# Recognition of an HxlR family regulator by a minibinder

The target is an HxlR family transcriptional regulator from Actinomycetes.

Target sequence: METEDGTSTTPGEPGVTGDRRGDLFSPDCPTRRLLDRLGTKWTSMVVGSLADGGELRFTELRRRAPGISQKMLSTTLQNLVLDGLVARRVEDTVPPRVHYRLTELGASLEIPLSALRDWAQENMARIDDHRTRTEADREVR

Starting binder: MSAFIRALREAKNDGDRDAVLDHMEDALDYYAEEGGDDRDFRRALFDALRDAFEYLRARGVRRALRRMYEALRGYDDDREFRELYREVRRA

Predicted starting complex, target first:
């Protein structure tokens, strides 16, 4: 190794953030923490559904997200409410009704999420085709 | 008896199809949000949903049955709800 410098480096120091190589791998990295919170496809679908539909009830969200179980939607909504991305409102009826909408912060999150969905729409066929050809080549050989 | 189940039954007794569907969705929302912890509520809800299905099927309104079908989609984790969903879909 050709380092002529005997000084210690900062890689791996406790509590240090902002190291270019450590940003995505640090537990404190905001991007990593956000991706952990968004960890299911259902978060993107719920945020997108609320952006499109405005204020929605649980059953309305379920109809907009085919394939989601009631348990998964409930968990997704609870986490979004806890994180301040979705607001929960109780309508004063008997029995009461609960409505969900994006907060201002949640609406701002839809911008990058929408871009990701657009990218997927444009590119997944190509990705799928490549995988299929690669798998077929392995099976022949 | 839960206010959700009472509202559903009263709507059926009044012959108000739209109210039956609205209260069905209200009760399902409550079930999903509060979880299935309350076995007595869960049992009462399932019985009320089956009664609502029979009421709507007897009147032959396809739009109402479609709305019920869509409300039940996604409650697949529960065997009885899954079977009811399949019955509503076939009707």
């Amino acid at each position: 190794m050709e380092t002529e410098d005997g000084t210690s480096t900062t890689p791996g120091e406790p509590g240090v953030t902002g190291d270019r190589r450590g940003d995505l791998f640090s537990p404190d990295c905001p991007t990593r923490r956000l991706l952990d919170r968004l960890g299911t496809k259902w978060t993107s679908m719920v945020v997108g559904s609320l952006a499109d539909g405005g204020e929605l009830r649980f059953t309305e969200l379920r109809r907009r997200a085919p394939g989601i179980s009631q348990k998964m939607l409930s968990t997704t909504l609870q986490n979004l409410v806890l994180d301040g991305l979705v607001a929960r409102r109780v309508e004063d009826t008997v029995p009461p009704r609960v409505h969900y909408r994006l907060t201002e912060l949640g609406a701002s999150l839809e911008i990058p999420l929408s871009a990701l969905r657009d990218w997927a729409q444009e590119n997944m066929a190509r990705i799928d085709d490549h995988r299929t050809r690669t798998e077929a080549d392995r099976e022949v050989r | 008896m839960s206010a959700f189940i009472r509202a559903l039954r009263e709507a059926k007794n009044d012959g108000d199809r739209d109210a039956v569907l609205d209260h069905m969705e209200d009760a399902l929302d409550y079930y999903a949000e509060e979880g299935g912890d309350d076995r007595d509520f869960r049992r009462a809800l399932f019985d009320a949903l089956r009664d609502a299905f029979e009421y709507l099927r007897a009147r032959g309104v396809r739009r109402a049955l479609r709305r019920m079908y869509e409300a039940l989609r996604g409650y697949d984790d529960d065997r009885e709800f899954r079977e009811l969903y399949r019955e509503v879909r076939r009707a």

All structures and binding changes described here are computed predictions, not laboratory measurements.

## The proline loop and the binder's flanking helices

Round 1 changes phenylalanine 4 to tyrosine, and the design is predicted to bind more tightly. In the binder's first helix, Phe4 rests against the target's loop residues Pro95 and Pro96. Tyrosine stays on Pro95 and adds a hydrogen bond to the Pro96 backbone, so its hydroxyl probably anchors a ring already suited to proline. This design becomes the current lead.

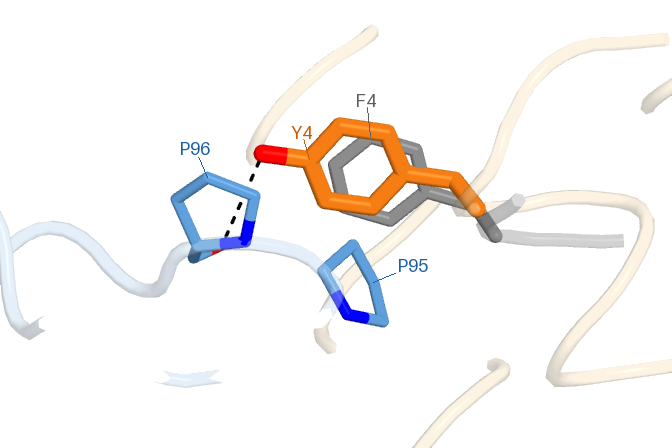
Phenylalanine 4 to tyrosine beside target Pro95 and Pro96, with the old side chain gray, the new one orange and target residues blue. These views use one predicted model apiece and draw its polar contacts as dashes; only those that persist from model to model count as bonds in the text.

Round 2 changes glutamate 25 to leucine and glycine 74 to alanine. Predicted affinity is lower, and both are dropped. In the lead, Glu25 of helix 2 touches target Thr59 and forms a salt bridge with Arg63, while Gly74 of helix 4 shares a backbone hydrogen bond with target Gln70. The variant cannot be placed reliably, leaving the cause unclear.

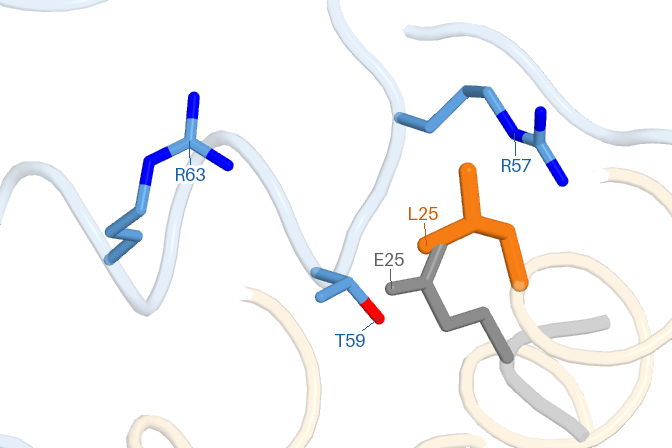
Glutamate 25 to leucine, with target Arg57, Thr59 and Arg63.

In round 3, alanine 7 to methionine and tyrosine 75 to glutamate together score far below the lead. Ala7 lies against target Pro95, and Tyr75 against target Gln70. Crowding the first site or removing the ring from the second could be costly, but the modelled complex is too uncertain to say.

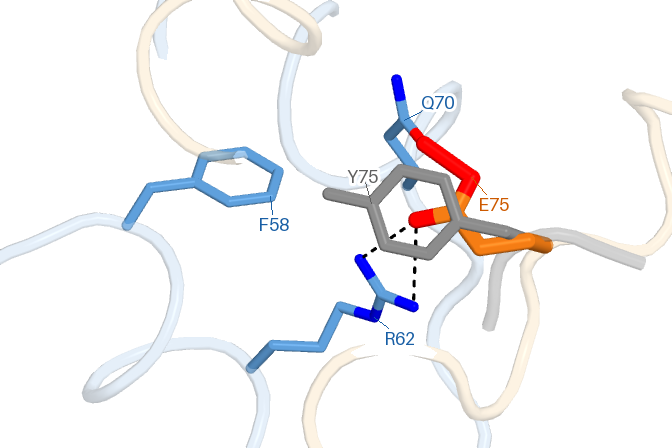
Tyrosine 75 to glutamate, with target Phe58, Arg62 and Gln70.

Round 4 pairs glutamate 25 to leucine with arginine 73 to glutamine, and is disfavored by the calculation. Leu25 gives up target Thr59 and Arg63 and only grazes Arg57. Gln73 loses the backbone hydrogen bond to target Arg62. A new salt bridge from binder Glu33 to target Arg88 apparently fails to compensate.

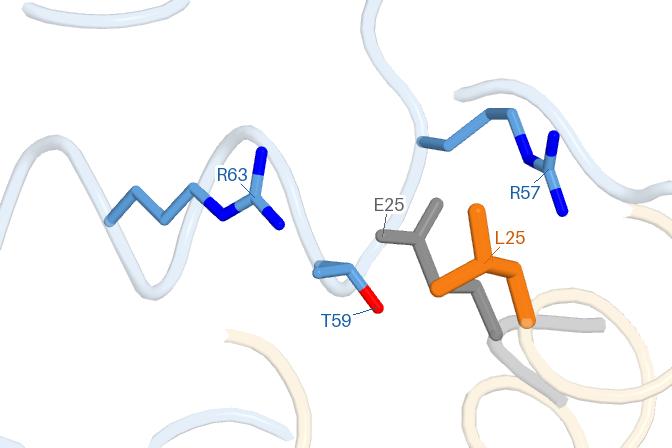
Glutamate 25 to leucine near target Arg57, Thr59 and Arg63.

## The surface around target Phe58 and Gln70

Round 5 changes alanine 32 to glycine and tyrosine 75 to tryptophan. The pair is predicted to stabilize the complex and is carried forward. Where Tyr75 meets only target Gln70, the broader tryptophan ring also covers Phe58 and Arg62. Gly32, in helix 2, largely withdraws from alanine's contacts with target Phe58, Gln70 and Ser74, and binder Glu25 loses its partners. The small residue may make room for the large one, though neither change is tested alone.

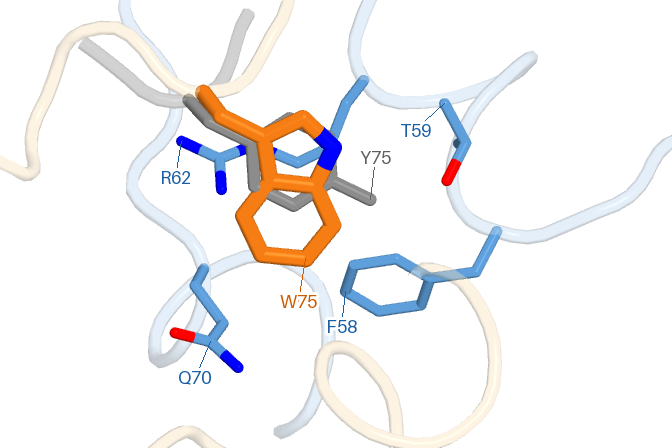
Tyrosine 75 to tryptophan among target Phe58, Thr59, Arg62 and Gln70, with the old binder superimposed on the new pose.

With leucine 28 to glutamate, round 6 is predicted to bind more weakly. Either side chain only brushes target Thr59, but binder Trp75 loses its contact with target Arg62. Leucine may support the neighboring interface in a way that a charged residue cannot.

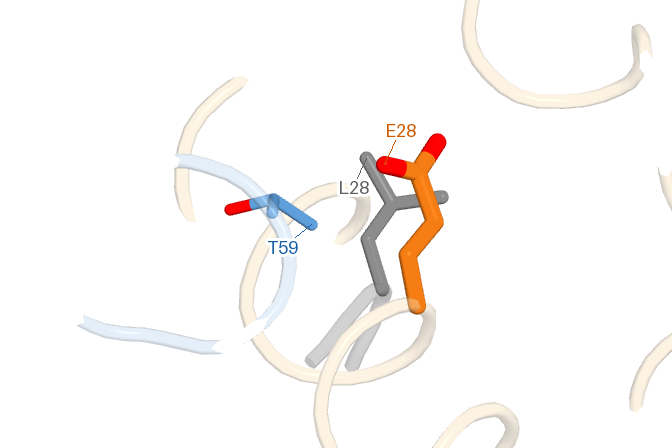
Leucine 28 to glutamate near target Thr59.

Round 7, glutamate 34 to lysine, scores above the lead and replaces it. At this end of helix 2, glutamate scarcely reaches target Gln70, and lysine has no lasting partner. Binder Glu33 even loses its packing against target Val98 and Tyr100, so the contacts do not explain the gain.

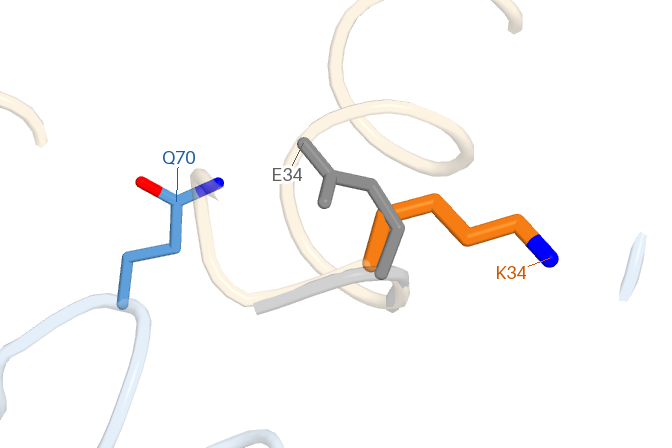
Glutamate 34 to lysine near target Gln70.

## Helix 2 and the target's arginines

Round 8 changes aspartate 26 to asparagine and alanine 71 to isoleucine. Predicted affinity is higher, and both are kept. Asp26 forms salt bridges with target Arg57 and Arg97, whereas Asn26 lies along Arg97 and hydrogen bonds to the backbone of Pro95 and Pro96. Unlike a carboxylate, its amide can donate to backbone carbonyls. Position 71 remains at the fringe of target Thr59 and Arg63, while binder Glu25 regains both. The credit cannot be divided between the changes.

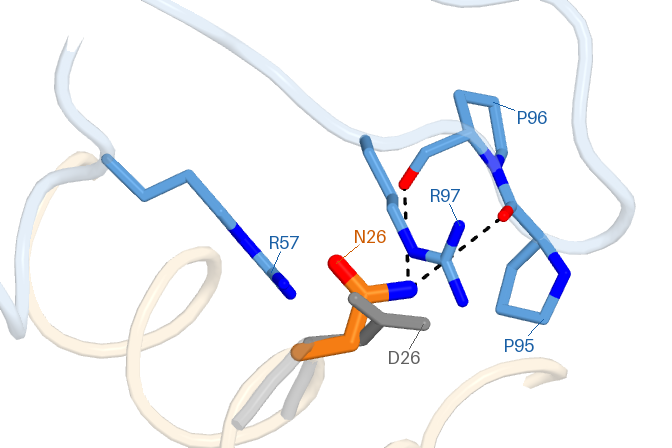
Aspartate 26 to asparagine, with target Arg57, Pro95, Pro96 and Arg97.

Round 9 combines asparagine 26 to alanine, glutamate 33 to isoleucine and glycine 35 to aspartate, and is strongly disfavored. Ala26 loses the bonds to the target's proline loop. Ile33 touches target Val98 but forfeits the Arg88 salt bridge and hydrogen bonds to Tyr100 and Ser74. Asp35, in a binder loop, makes little contact, and binder Asp37 parts from target Lys71. Losing so many polar partners plausibly explains the fall.

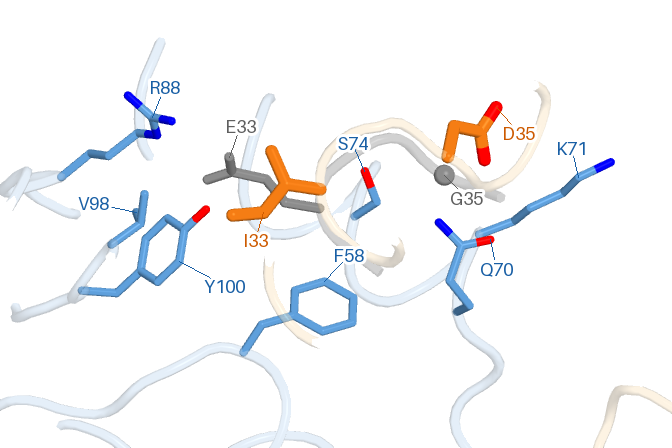
Glutamate 33 to isoleucine and glycine 35 to aspartate, with target residues including Lys71, Arg88 and Tyr100.

Round 10 changes asparagine 26 to glutamate, leucine 28 to alanine and glycine 36 to leucine, and is predicted to bind much more weakly. Glu26 trades the backbone bonds for a salt bridge with target Arg97, while Ala28 and Leu36 offer almost no contact. Binder Tyr31 and Asp37 release target Gln70 and Lys71, and binder Lys34 nears the like-charged target Arg88. Replacing a flexible loop glycine may contribute.

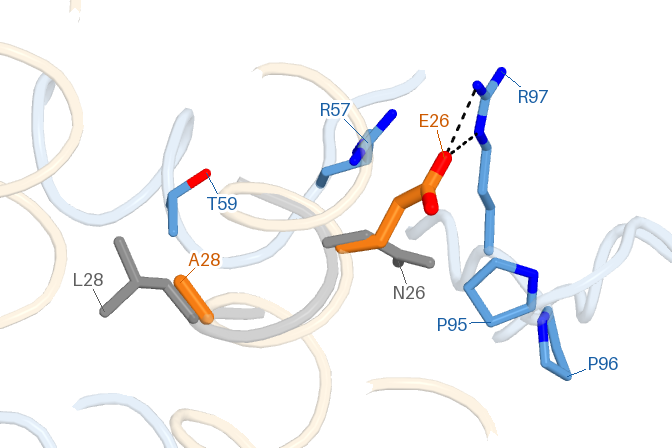
Asparagine 26 to glutamate and leucine 28 to alanine, with target Arg57, Thr59 and Pro95 to Arg97.

Round 11, glutamate 70 to tyrosine, leaves predicted affinity about level and is not kept. Glutamate, in helix 4, hardly meets target Arg63, while tyrosine lies against it and forms a hydrogen bond. Meanwhile, binder Asn26 switches from the target's loop backbone to Arg57 and Arg97. Gains and losses may cancel.

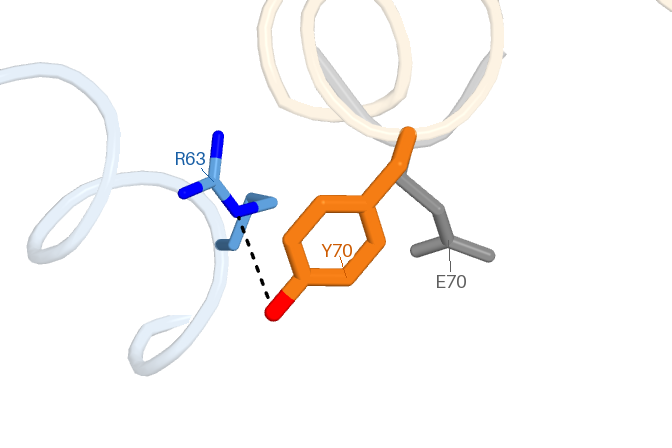
Glutamate 70 to tyrosine beside target Arg63.

## The proline loop and the middle of the interface

In round 12, tyrosine 4 to methionine with leucine 28 to glutamine is predicted to destabilize the complex greatly. Methionine has neither the ring nor the hydroxyl that Tyr4 presents to target Pro95 and Pro96, and glutamine again makes position 28 polar. Either could matter, but no dependable pose emerges.

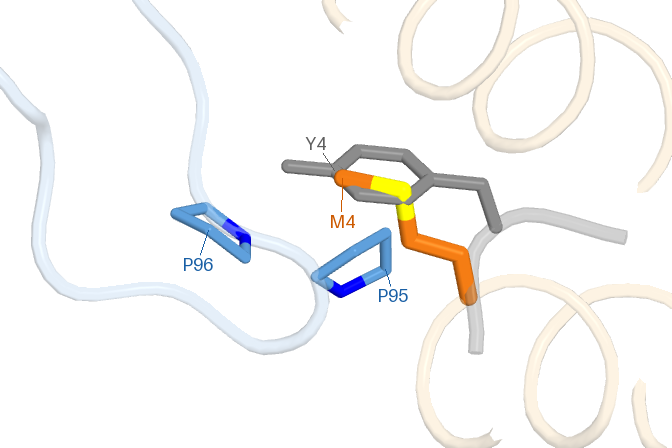
Tyrosine 4 to methionine beside target Pro95 and Pro96.

Round 13 changes asparagine 26 to proline and scores about the same as the lead, which stands. Proline retains contact with target Arg97 but cannot donate hydrogen bonds to the loop. Binder His23, Glu25 and Tyr31 gain interactions with target Pro95, Arg57 and Gln70, respectively, suggesting that asparagine's bonds are replaceable.

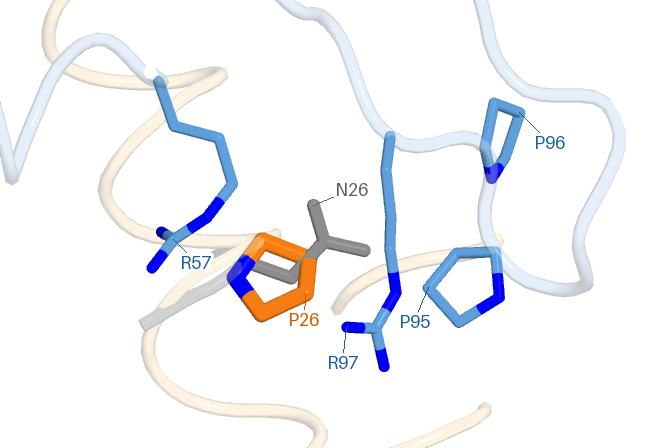
Asparagine 26 to proline, with target Arg57, Pro95, Pro96 and Arg97.

Glycine 32 to isoleucine, in round 14, lowers predicted affinity sharply. Isoleucine presses on target Phe58 and Gln70, which glycine only skims. However, binder Asn26, Tyr31 and Glu33 lose contacts with target Pro95, Gln70 and Ser74. The branched side chain probably wedges helix 2 out of place, despite new salt bridges from binder Asp22.

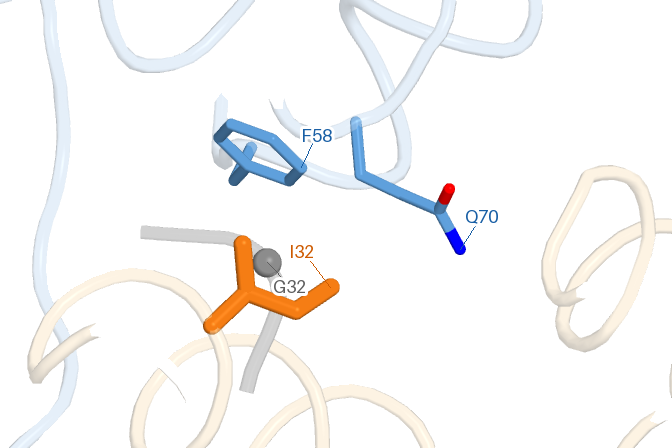
Glycine 32 to isoleucine against target Phe58 and Gln70.

Round 15 changes alanine 3 to aspartate and lysine 34 to valine, and scores below the lead. Both positions remain marginal, with Asp3 near target Pro95 and Val34 near target Gln70. The cost may be indirect, since binder Tyr31 and Asp37 again let go of target Gln70 and Lys71.

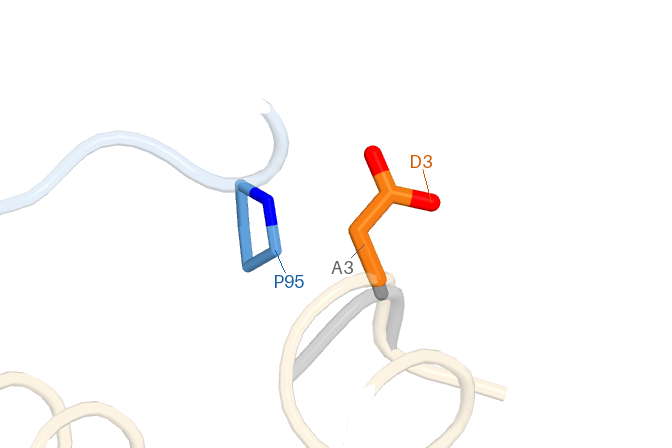
Alanine 3 to aspartate near target Pro95.

## The rim of the interface

Round 16 changes glutamate 25 to leucine, tyrosine 31 to histidine and glycine 74 to alanine. The calculation favors the trio, which becomes the current lead. Leu25 surrenders the salt bridge to target Arg63 but lies against Arg57 and Thr59. His31 preserves tyrosine's contact with target Gln70 and adds a hydrogen bond. Ala74 keeps the backbone bond to target Arg62 and now touches Arg63. Leu25 and Ala74 together were disfavored in round 2, so their effect seems to depend on His31, the intervening changes, or both.

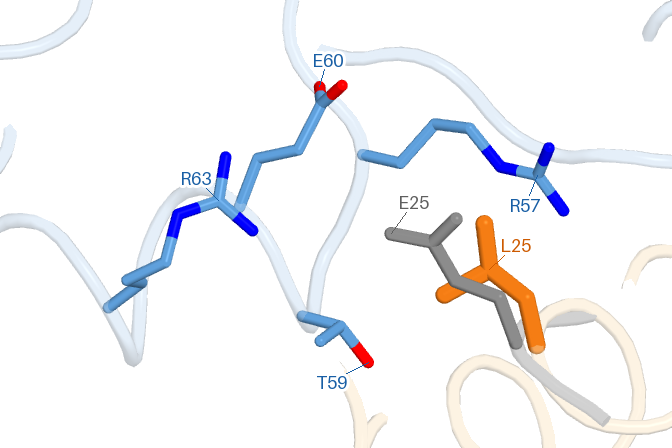
Glutamate 25 to leucine, with target Arg57, Thr59, Glu60 and Arg63.

Round 17 changes alanine 3 to isoleucine, histidine 23 to arginine and aspartate 47 to serine, and scores far below the lead. Arg23 reaches target Pro95 more fully than histidine, while Ile3 has no stable target contact, nor does either residue at position 47 in helix 3. Binder Tyr4 and Ala7 lose their hold on the proline loop, suggesting that helix 1 is displaced.

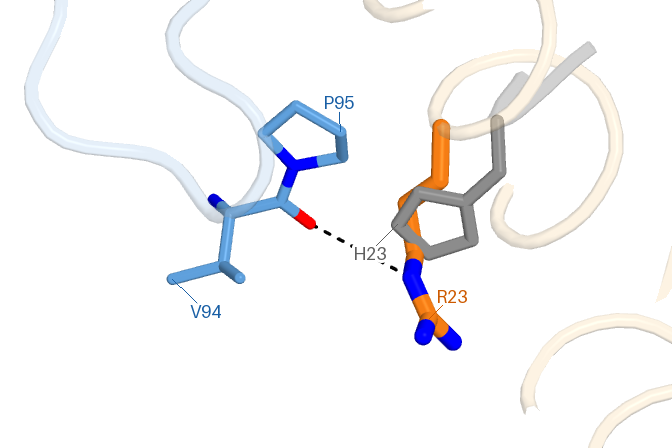
Histidine 23 to arginine near target Val94 and Pro95.

## What the target asks of a binder

The best design overall comes from round 16. It is predicted to bind far more tightly than the start, with a confidently modelled interface.

Final binder: MSAYIRALREAKNDGDRDAVLDHMLNALDYHGEKGGDDRDFRRALFDALRDAFEYLRARGVRRALRRMYEILRAWDDDREFRELYREVRRA

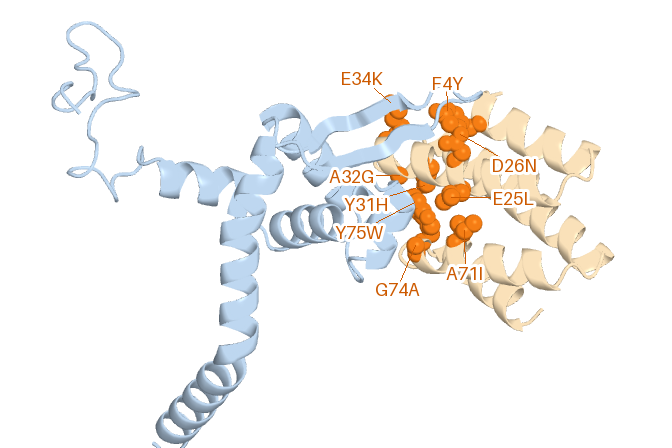
The final complex, with the target pale blue, the binder pale orange and side chains that differ from the start as orange spheres.

The predictions favor two aromatic anchors on the binder: Tyr4 at the target's Pro95 and Pro96, and Trp75 across its Phe58, Arg62 and Gln70. Binder position 32 is best kept very small, and position 28 fares best as leucine.

Around these anchors, the favored design meets the target's positive charges with acids: binder Asp22 with Arg97, Asp29 with Arg57, Glu33 with Arg88, Asp37 with Lys71 and Asp77 with Arg62. Most of these pairs are not tested directly, and not every nearby position needs an acid. Binder position 26 accepts neutral asparagine or proline, and 34 prefers lysine to glutamate. Leu25, His31 and Ala74 are favored as a set.

The calculations argue against bulk at binder position 32, a negative charge at 28, and combinations that remove the aromatic anchors, Glu33 or the loop glycines 35 and 36. Above all, they disfavor gaining a local contact at the expense of the binder's hold on the target's proline loop or on Gln70 and Lys71.